Designing a minibinder against PSF2

The target is DNA replication complex GINS protein PSF2.

Target sequence: MDAAEVEFLAEKELVTIIPNFSLDKIYLIGGDLGPFNPGLPVQVPLWLAINLKQRQKCRLLPPEWMDVEKLEKIRDHERMEETFTPMPSPYYMELTKLLLNHASDNIPKADEIRTLIKDVWDTRIAKLRVSADSFVRQQEAHAKLDNLTLMEINTSGAFLTQALNHMYKLRTNLQPSESAQSQDF

Starting binder sequence: SNNGGDPAERRELGELKRELRRLLLRKLEELHIAYIAVARSAEPDEARLRELDAKMDQIIHMMVEEVPAFEAYGVEAQRRMQEEGIAELRQ

Backbone model:
Amino acid sequence: MDAAEVEFLAEKELVTIIPNFSLDKIYLIGGDLGPFNPGLPVQVPLWLAINLKQRQKCRLLPPEWMDVEKLEKIRDHERMEETFTPMPSPYYMELTKLLLNHASDNIPKADEIRTLIKDVWDTRIAKLRVSADSFVRQQEAHAKLDNLTLMEINTSGAFLTQALNHMYKLRTNLQPSESAQSQDF
Amino acid sequence: SNNGGDPAERRELGELKRELRRLLLRKLEELHIAYIAVARSAEPDEARLRELDAKMDQIIHMMVEEVPAFEAYGVEAQRRMQEEGIAELRQ
């Protein structure tokens, strides 16, 4: 799954908005949307929230996990542990990017949030590289990939492919190059 | 007008307005998907992006400002029919 597909899935996530207009409930096969009443919160898909915000038809309420104190605890835990911390959303990076790009005026301490999320992401990507290298060098069972998000896996795709190729060459013992891959001991 | 309809005509208008909301929302999602596809291409066509954005503006305007006005019109017509004692013909 590529990055655009992951972002599309993230845009189906529900977020809370406060509209400035009235609109009766819309009945959809996959679930109802609305009703919309001025000043009253309602949950909508993120793609709709962004389009309404861009046209000044709502305010966005950030997810409860987009909070400096909560993110600091996540960052600190992620730095302390060898394994991956459970994230508050499988789309935490995509949600953060979209909300900061389109509704930063609705996010308290948006700059601190951006830095904390980047710190968490960078720590997890570095940890993934170490885990992949350790897997290849020590020939251990599957790398401990629990709690990785789809975007982190997709972003690391080429790196993961290189690690698997390196492991394949080590297991064959007689394959110092790709042209020699058909040879055995 | 307010006094031009039997109850079946007002039900049909209400059903048409509900269907219009569903169609407008579906169209808005289609336009958003198209916008994202162009915006994330290797060489985004700015003229195409502006065209899609303008279409989304029009859809949101119709959903927020025009469709509620049609709904208010339908509600007033229904209220008048109830006062004239034909409420049992409405659904």

All structures and outcomes here are predictions from a structural model, plausible but not confirmed by measurement.

What happens when the first trial makes the mutation Val64Met in the binder's second helix? The variant scores below the starting design, so valine stays. Both side chains rest against the target's Phe21 and Lys57, and the contacts alone do not explain the difference. One possibility is that this spot suits a compact, branched side chain better than the long, flexible one of methionine.

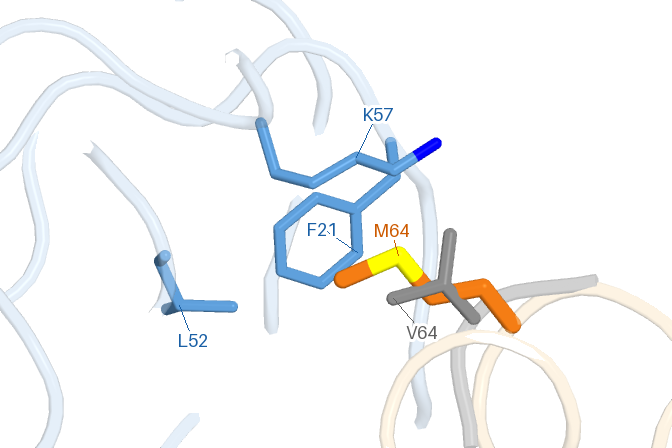
Val64Met beside the target's Phe21, Leu52 and Lys57, with the old side chain in gray, the new one in orange and target residues in blue. The close-ups each come from a single predicted structure, whose polar contacts are dashed; some don't hold up in repeat predictions, and the text doesn't count them.

How does Leu28Asp, in the binder's first helix, compare with the starting design? It is predicted to be severely damaging and is dropped. Leu28 lies against the target's Trp47, whereas with aspartate the binder can no longer be placed reliably on the target. The likely reason is that a broad aromatic ring offers good packing to a nonpolar side chain but little compensation for burying a charge.

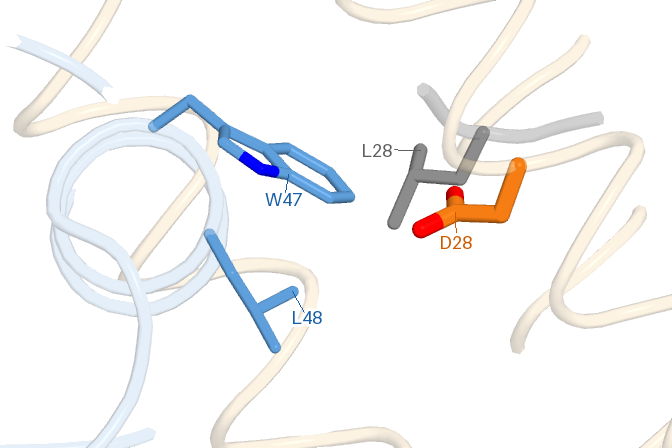
Leu28Asp, overlaid on the earlier design's pose, near the target's Trp47 and Leu48.

What does Arg21Tyr do in the binder's first helix? This variant scores below the starting design, which remains the best design so far. Tyrosine touches the target's Leu23 and Ile26, just as arginine does. Elsewhere, the binder's Lys17 gains a salt bridge to the target's Asp24, while the binder's Leu25 loses contact with the target's Trp47. The bulky ring may shift the helix at the expense of that packing.

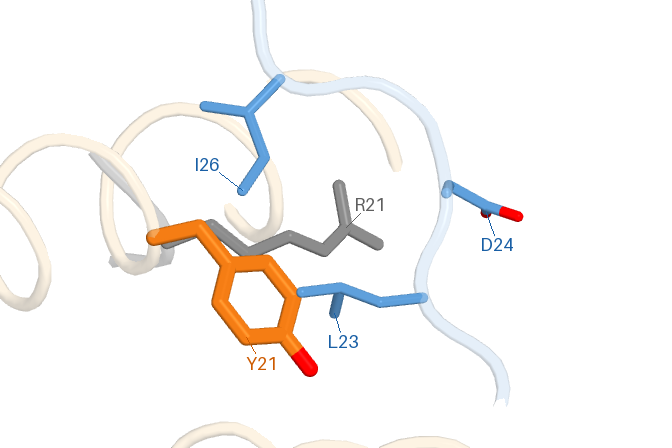
Arg21Tyr with the target's Leu23, Asp24 and Ile26.

Back in the binder's second helix, how does Val64Ile fare? It scores above the starting design and is carried forward. Isoleucine meets the same target residues as valine, Phe21 and Lys57. It adds one carbon while keeping the branch next to the backbone that methionine lacks, so it probably fills the space more completely without becoming too flexible.

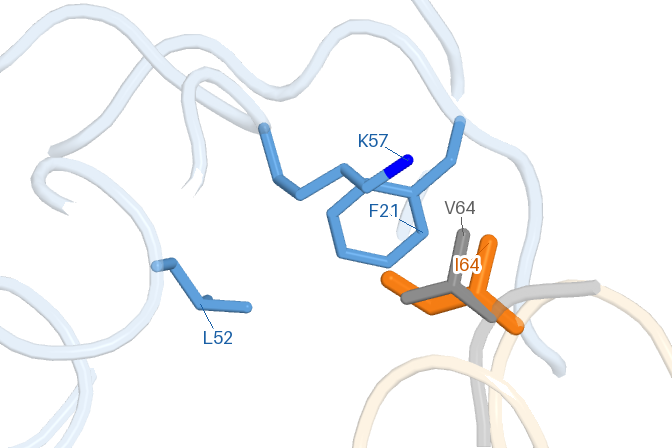
Val64Ile with the target's Phe21, Leu52 and Lys57.

What follows from Asp53Glu, which lengthens an acidic side chain in the binder's second helix? The result scores far below the best design so far, and aspartate is retained. Asp53 engages the target's Arg55 through both a salt bridge and a hydrogen bond involving the backbone. The glutamate variant has no dependable modelled position on the target. Since the charge is unchanged, the pairing seems to depend on the exact reach of the side chain.

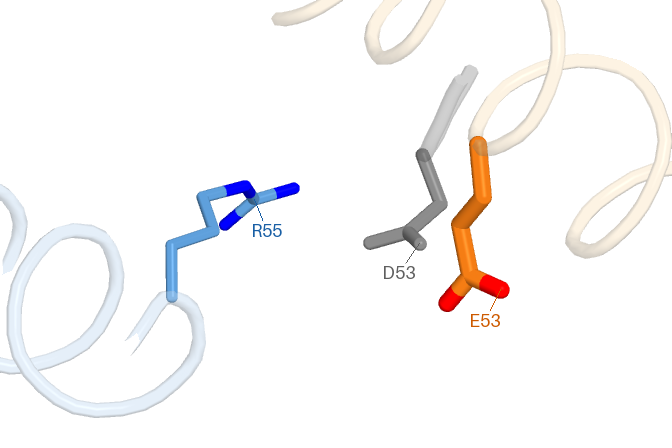
Asp53Glu, superimposed on the earlier design's pose, beside the target's Arg55.

And what of Glu29Asp, which shortens an acidic side chain in the binder's first helix? The mutation is predicted to be highly damaging and is set aside. Glu29 leans on the target's Trp47, but with aspartate the arrangement of the complex becomes uncertain. Glutamate's extra methylene group may supply packing against the ring while holding the charge clear of it.

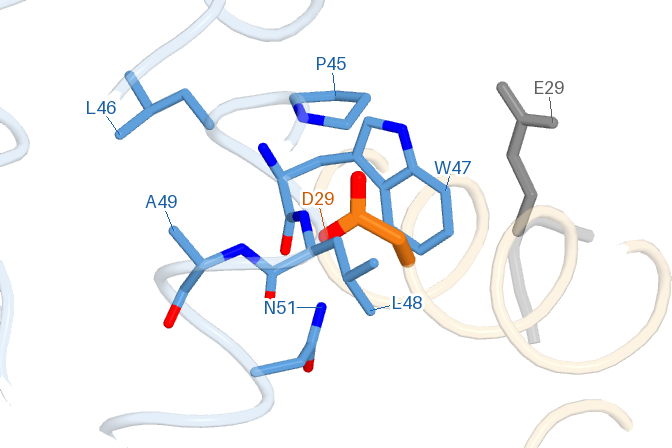
Glu29Asp, overlaid on the earlier design's pose, with target residues including Trp47, Leu48 and Asn51.

How does the design respond to Arg40Pro, further along the binder's first helix? It scores far below the best design so far, so arginine stays. Arg40 forms a salt bridge with the target's Glu7, while proline makes no consistent contact. The binder's Ile36 and Asp57 gain packing against the target's Phe8 and Arg55 respectively, and the binder's Arg21 loses touch with the target's Asp24. Besides removing a charge pair, proline cannot donate a backbone hydrogen bond and may distort the helix.

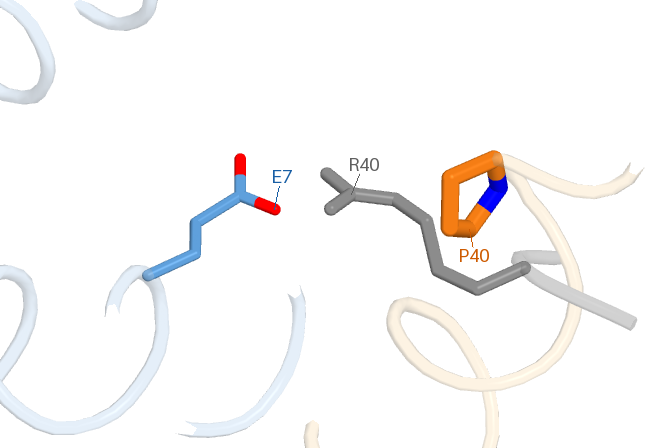
Arg40Pro with the target's Glu7.

What is the effect of Ile64Tyr in the binder's second helix? It is predicted to be very damaging, and isoleucine is kept. Where Ile64 fits against the target's Phe21 and Lys57, tyrosine leaves the binder without a convincing placement. Its large ring is probably too much for a site that accommodates valine and isoleucine, even with an aromatic partner nearby.

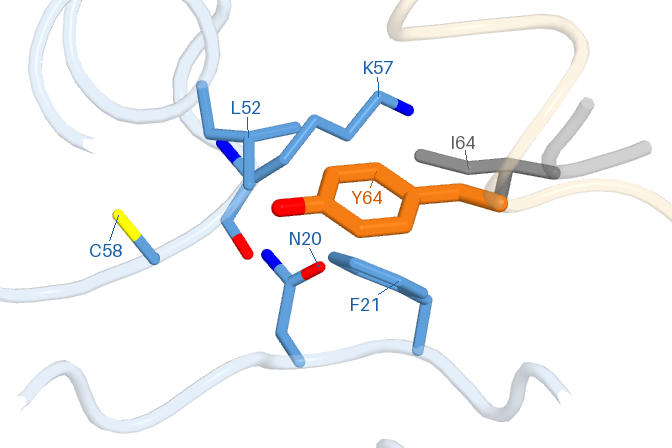
Ile64Tyr, set onto the earlier design's pose, with target residues including Phe21, Leu52 and Lys57.

How does Arg21Lys, in the binder's first helix, compare with the best design so far? The two score about the same, and arginine remains. Lysine keeps the contacts with the target's Leu23 and Ile26 but gives up the one with its Asp24. Meanwhile, the binder's Glu65 gains a salt bridge to the target's Lys57. The hydrocarbon stem that lysine and arginine share may be what counts here.

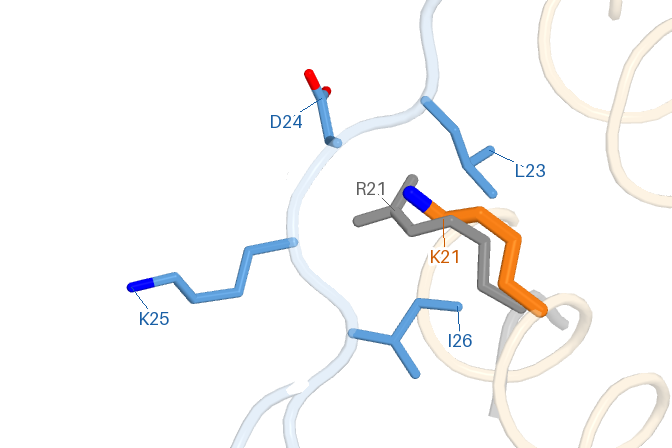
Arg21Lys with the target's Leu23, Asp24, Lys25 and Ile26.

What does Ile64Gln bring to the binder's second helix? The variant scores far below the best design so far and is discarded. Its placement is too uncertain to show what becomes of isoleucine's contacts with the target's Phe21 and Lys57. Glutamine is about as long as methionine but polar, and its larger penalty suggests that this site needs nonpolar character as well as a compact shape.

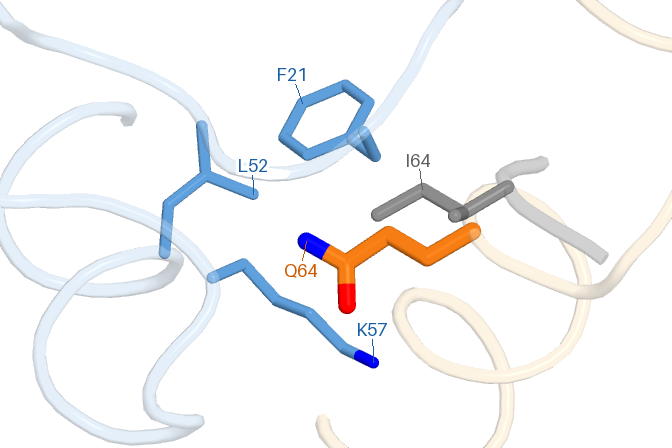
Ile64Gln, superimposed on the earlier design's pose, near the target's Phe21, Leu52 and Lys57.

What happens with Arg18Gln in the binder's first helix? This mutation is predicted to be advantageous and joins Val64Ile in the best design so far. Arginine simply rests against the target's Tyr27. Glutamine keeps that contact and adds hydrogen bonds to the backbone of the target's Lys25 and Tyr27. An amide can both donate and accept hydrogen bonds, which likely suits the free backbone groups of this loop. Nearby, the binder's Arg21 gains a salt bridge to the target's Asp24, while the binder's Arg21 and Leu25 lose contact with the target's Leu23 and Ile26 respectively.

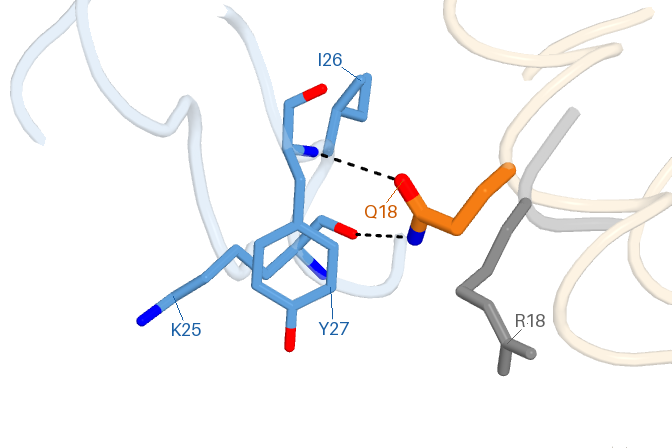
Arg18Gln with the target's Lys25, Ile26 and Tyr27.

How does Asp57Asn fare in the binder's second helix? It scores far below the best design so far and is not kept. Aspartate makes a salt bridge with the target's Arg55. Asparagine still touches that arginine and hydrogen bonds to it, but carries no charge. Because the two binder side chains are nearly the same shape, the comparison points to the negative charge as the important feature.

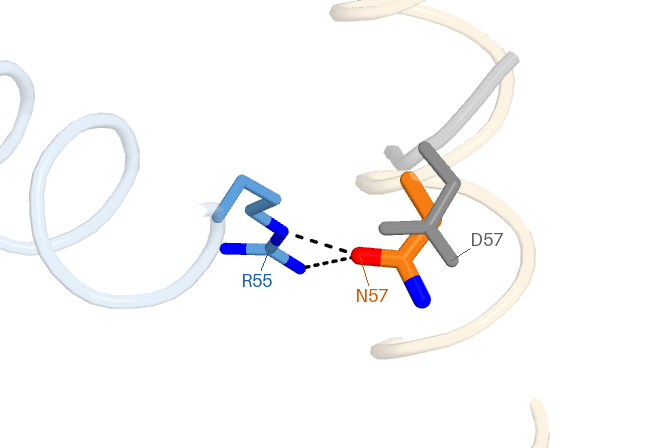
Asp57Asn with the target's Arg55.

What comes of Arg21Leu in the binder's first helix? Leucine is predicted to be tolerated, with about the same result as the best design so far, which keeps arginine. The salt bridge to the target's Asp24 disappears, contact with its Ile26 persists, and contact with its Leu23 returns. Nonpolar packing on this loop can apparently stand in for the charge pair.

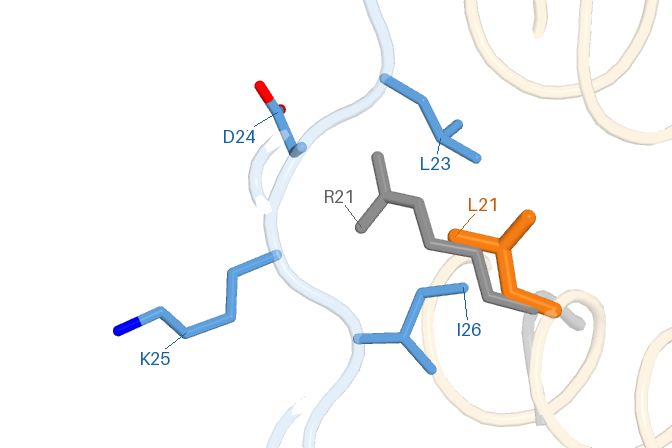
Arg21Leu with the target's Leu23, Asp24, Lys25 and Ile26.

Where does Ile36Lys, in the binder's first helix, leave the design? The variant scores above the best design so far and takes its place. Isoleucine touches only the target's small Ala4, whereas lysine forms salt bridges with the target's Glu7 and Glu11. These acids lie one helical turn apart, so a long, positive side chain can reach both, which probably explains the gain. A salt bridge also appears between the binder's Glu29 and the target's Lys12.

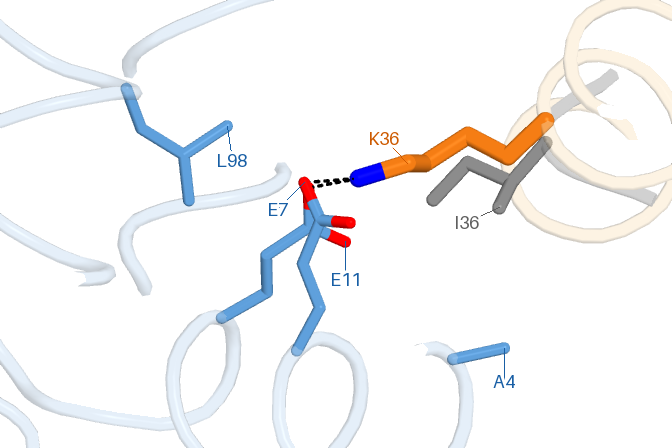
Ile36Lys with the target's Ala4, Glu7, Glu11 and Leu98.

With Gln18 and Lys36 now in the binder, what does Arg21Lys do? It scores roughly level with the best design so far and is not adopted. Lysine trades arginine's salt bridge to the target's Asp24 for contact with the target's Leu23, and still lies against its Ile26. As with leucine, the salt bridge appears dispensable.

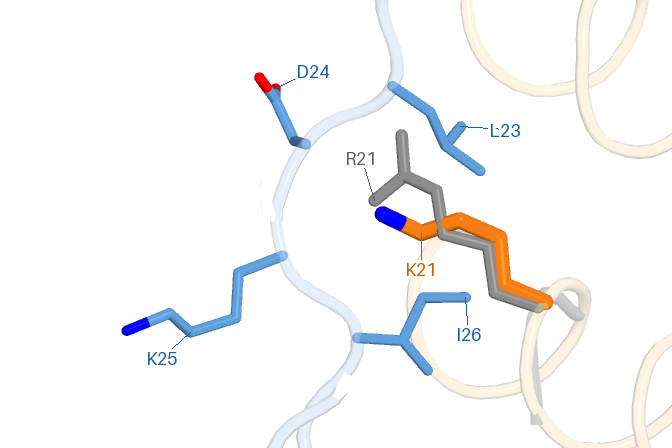
Arg21Lys beside the target's Leu23, Asp24, Lys25 and Ile26.

How does the binder's first helix take Ile33Tyr? The mutation is predicted to be tolerated but makes little difference, so isoleucine stays. Both residues sit against the target's Phe8, and tyrosine also touches and hydrogen bonds to the target's Glu11. The added bond may do no more than repay the cost of displacing water from the two polar groups.

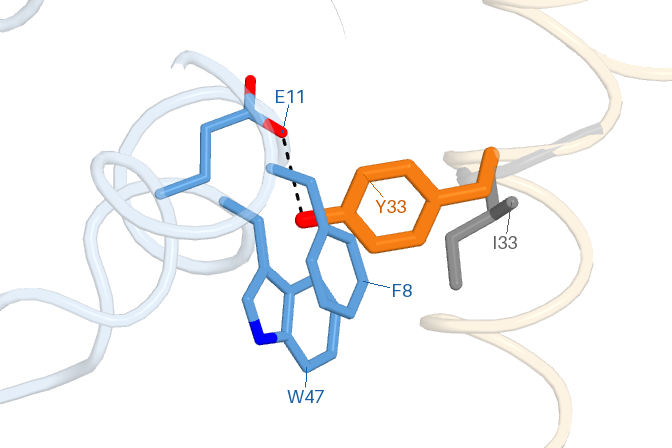
Ile33Tyr with the target's Phe8, Glu11 and Trp47.

What is the result of Arg22Met in the binder's first helix? It scores on a par with the best design so far, which is left unchanged. Arginine hydrogen bonds to the backbone of the target's Tyr27 and lies against its Leu28, while methionine only grazes the target's Ile26, Tyr27 and Leu28. The binder's Gln18 also loses its hydrogen bond to the target's Lys25, and the binder's Arg21 its salt bridge to the target's Asp24. The contacts do not explain why these losses cost so little.

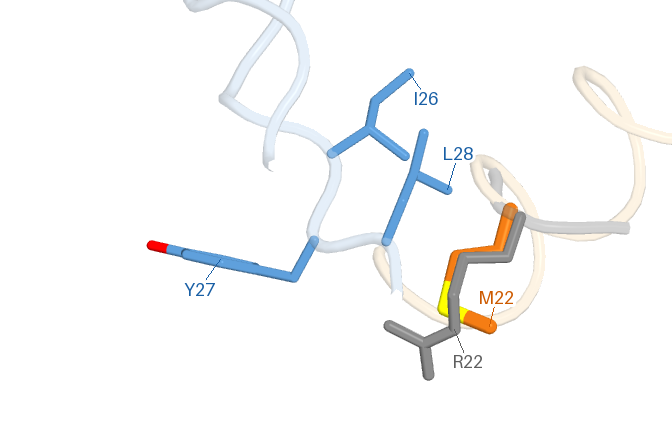
Arg22Met with the target's Ile26, Tyr27 and Leu28.

The best design overall carries Arg18Gln, Ile36Lys and Val64Ile. It scores far above the starting design, and its interface is predicted with confidence.

Final binder sequence: SNNGGDPAERRELGELKQELRRLLLRKLEELHIAYKAVARSAEPDEARLRELDAKMDQIIHMMIEEVPAFEAYGVEAQRRMQEEGIAELRQ

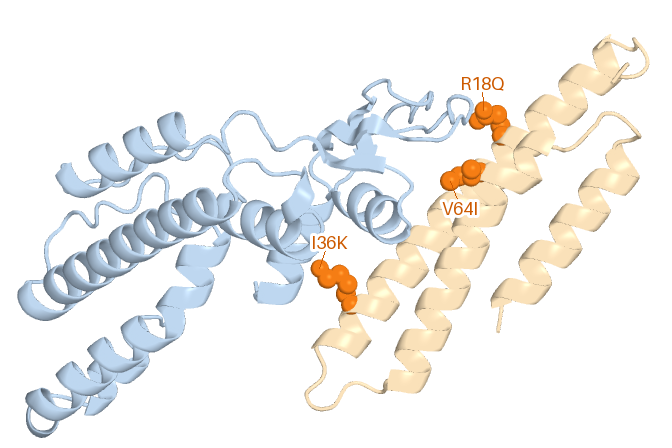
The whole final complex, with the target in pale blue, the binder in pale orange and the side chains from Arg18Gln, Ile36Lys and Val64Ile as orange spheres.

The predictions favor a binder that covers the target's Trp47, here with Leu25, Leu28, Glu29 and His32 of its first helix, the histidine also hydrogen bonding to the target's Glu11 and Asn51. On either side, they favor a glutamine at binder position 18 for the backbone of the target's Lys25 and Tyr27, and a lysine at position 36 for the target's Glu7 and Glu11. On the second helix, they favor aspartates at 53 and 57 facing the target's Arg55, which the binder's Ile60 also touches, and a compact, branched, nonpolar residue at 64, preferably isoleucine, against the target's Phe21 and Lys57. The roles of the binder's Leu25, His32 and Ile60 rest on modelled contacts alone, as no trial varies them.

Binder positions 21, 22 and 33 look more forgiving, accepting lysine or leucine, methionine, and tyrosine respectively. The predictions argue against aspartate at 28, a shorter acid at 29, a longer acid at 53, loss of the charge at 57, proline at 40, tyrosine at 21, and long, bulky or polar side chains at 64.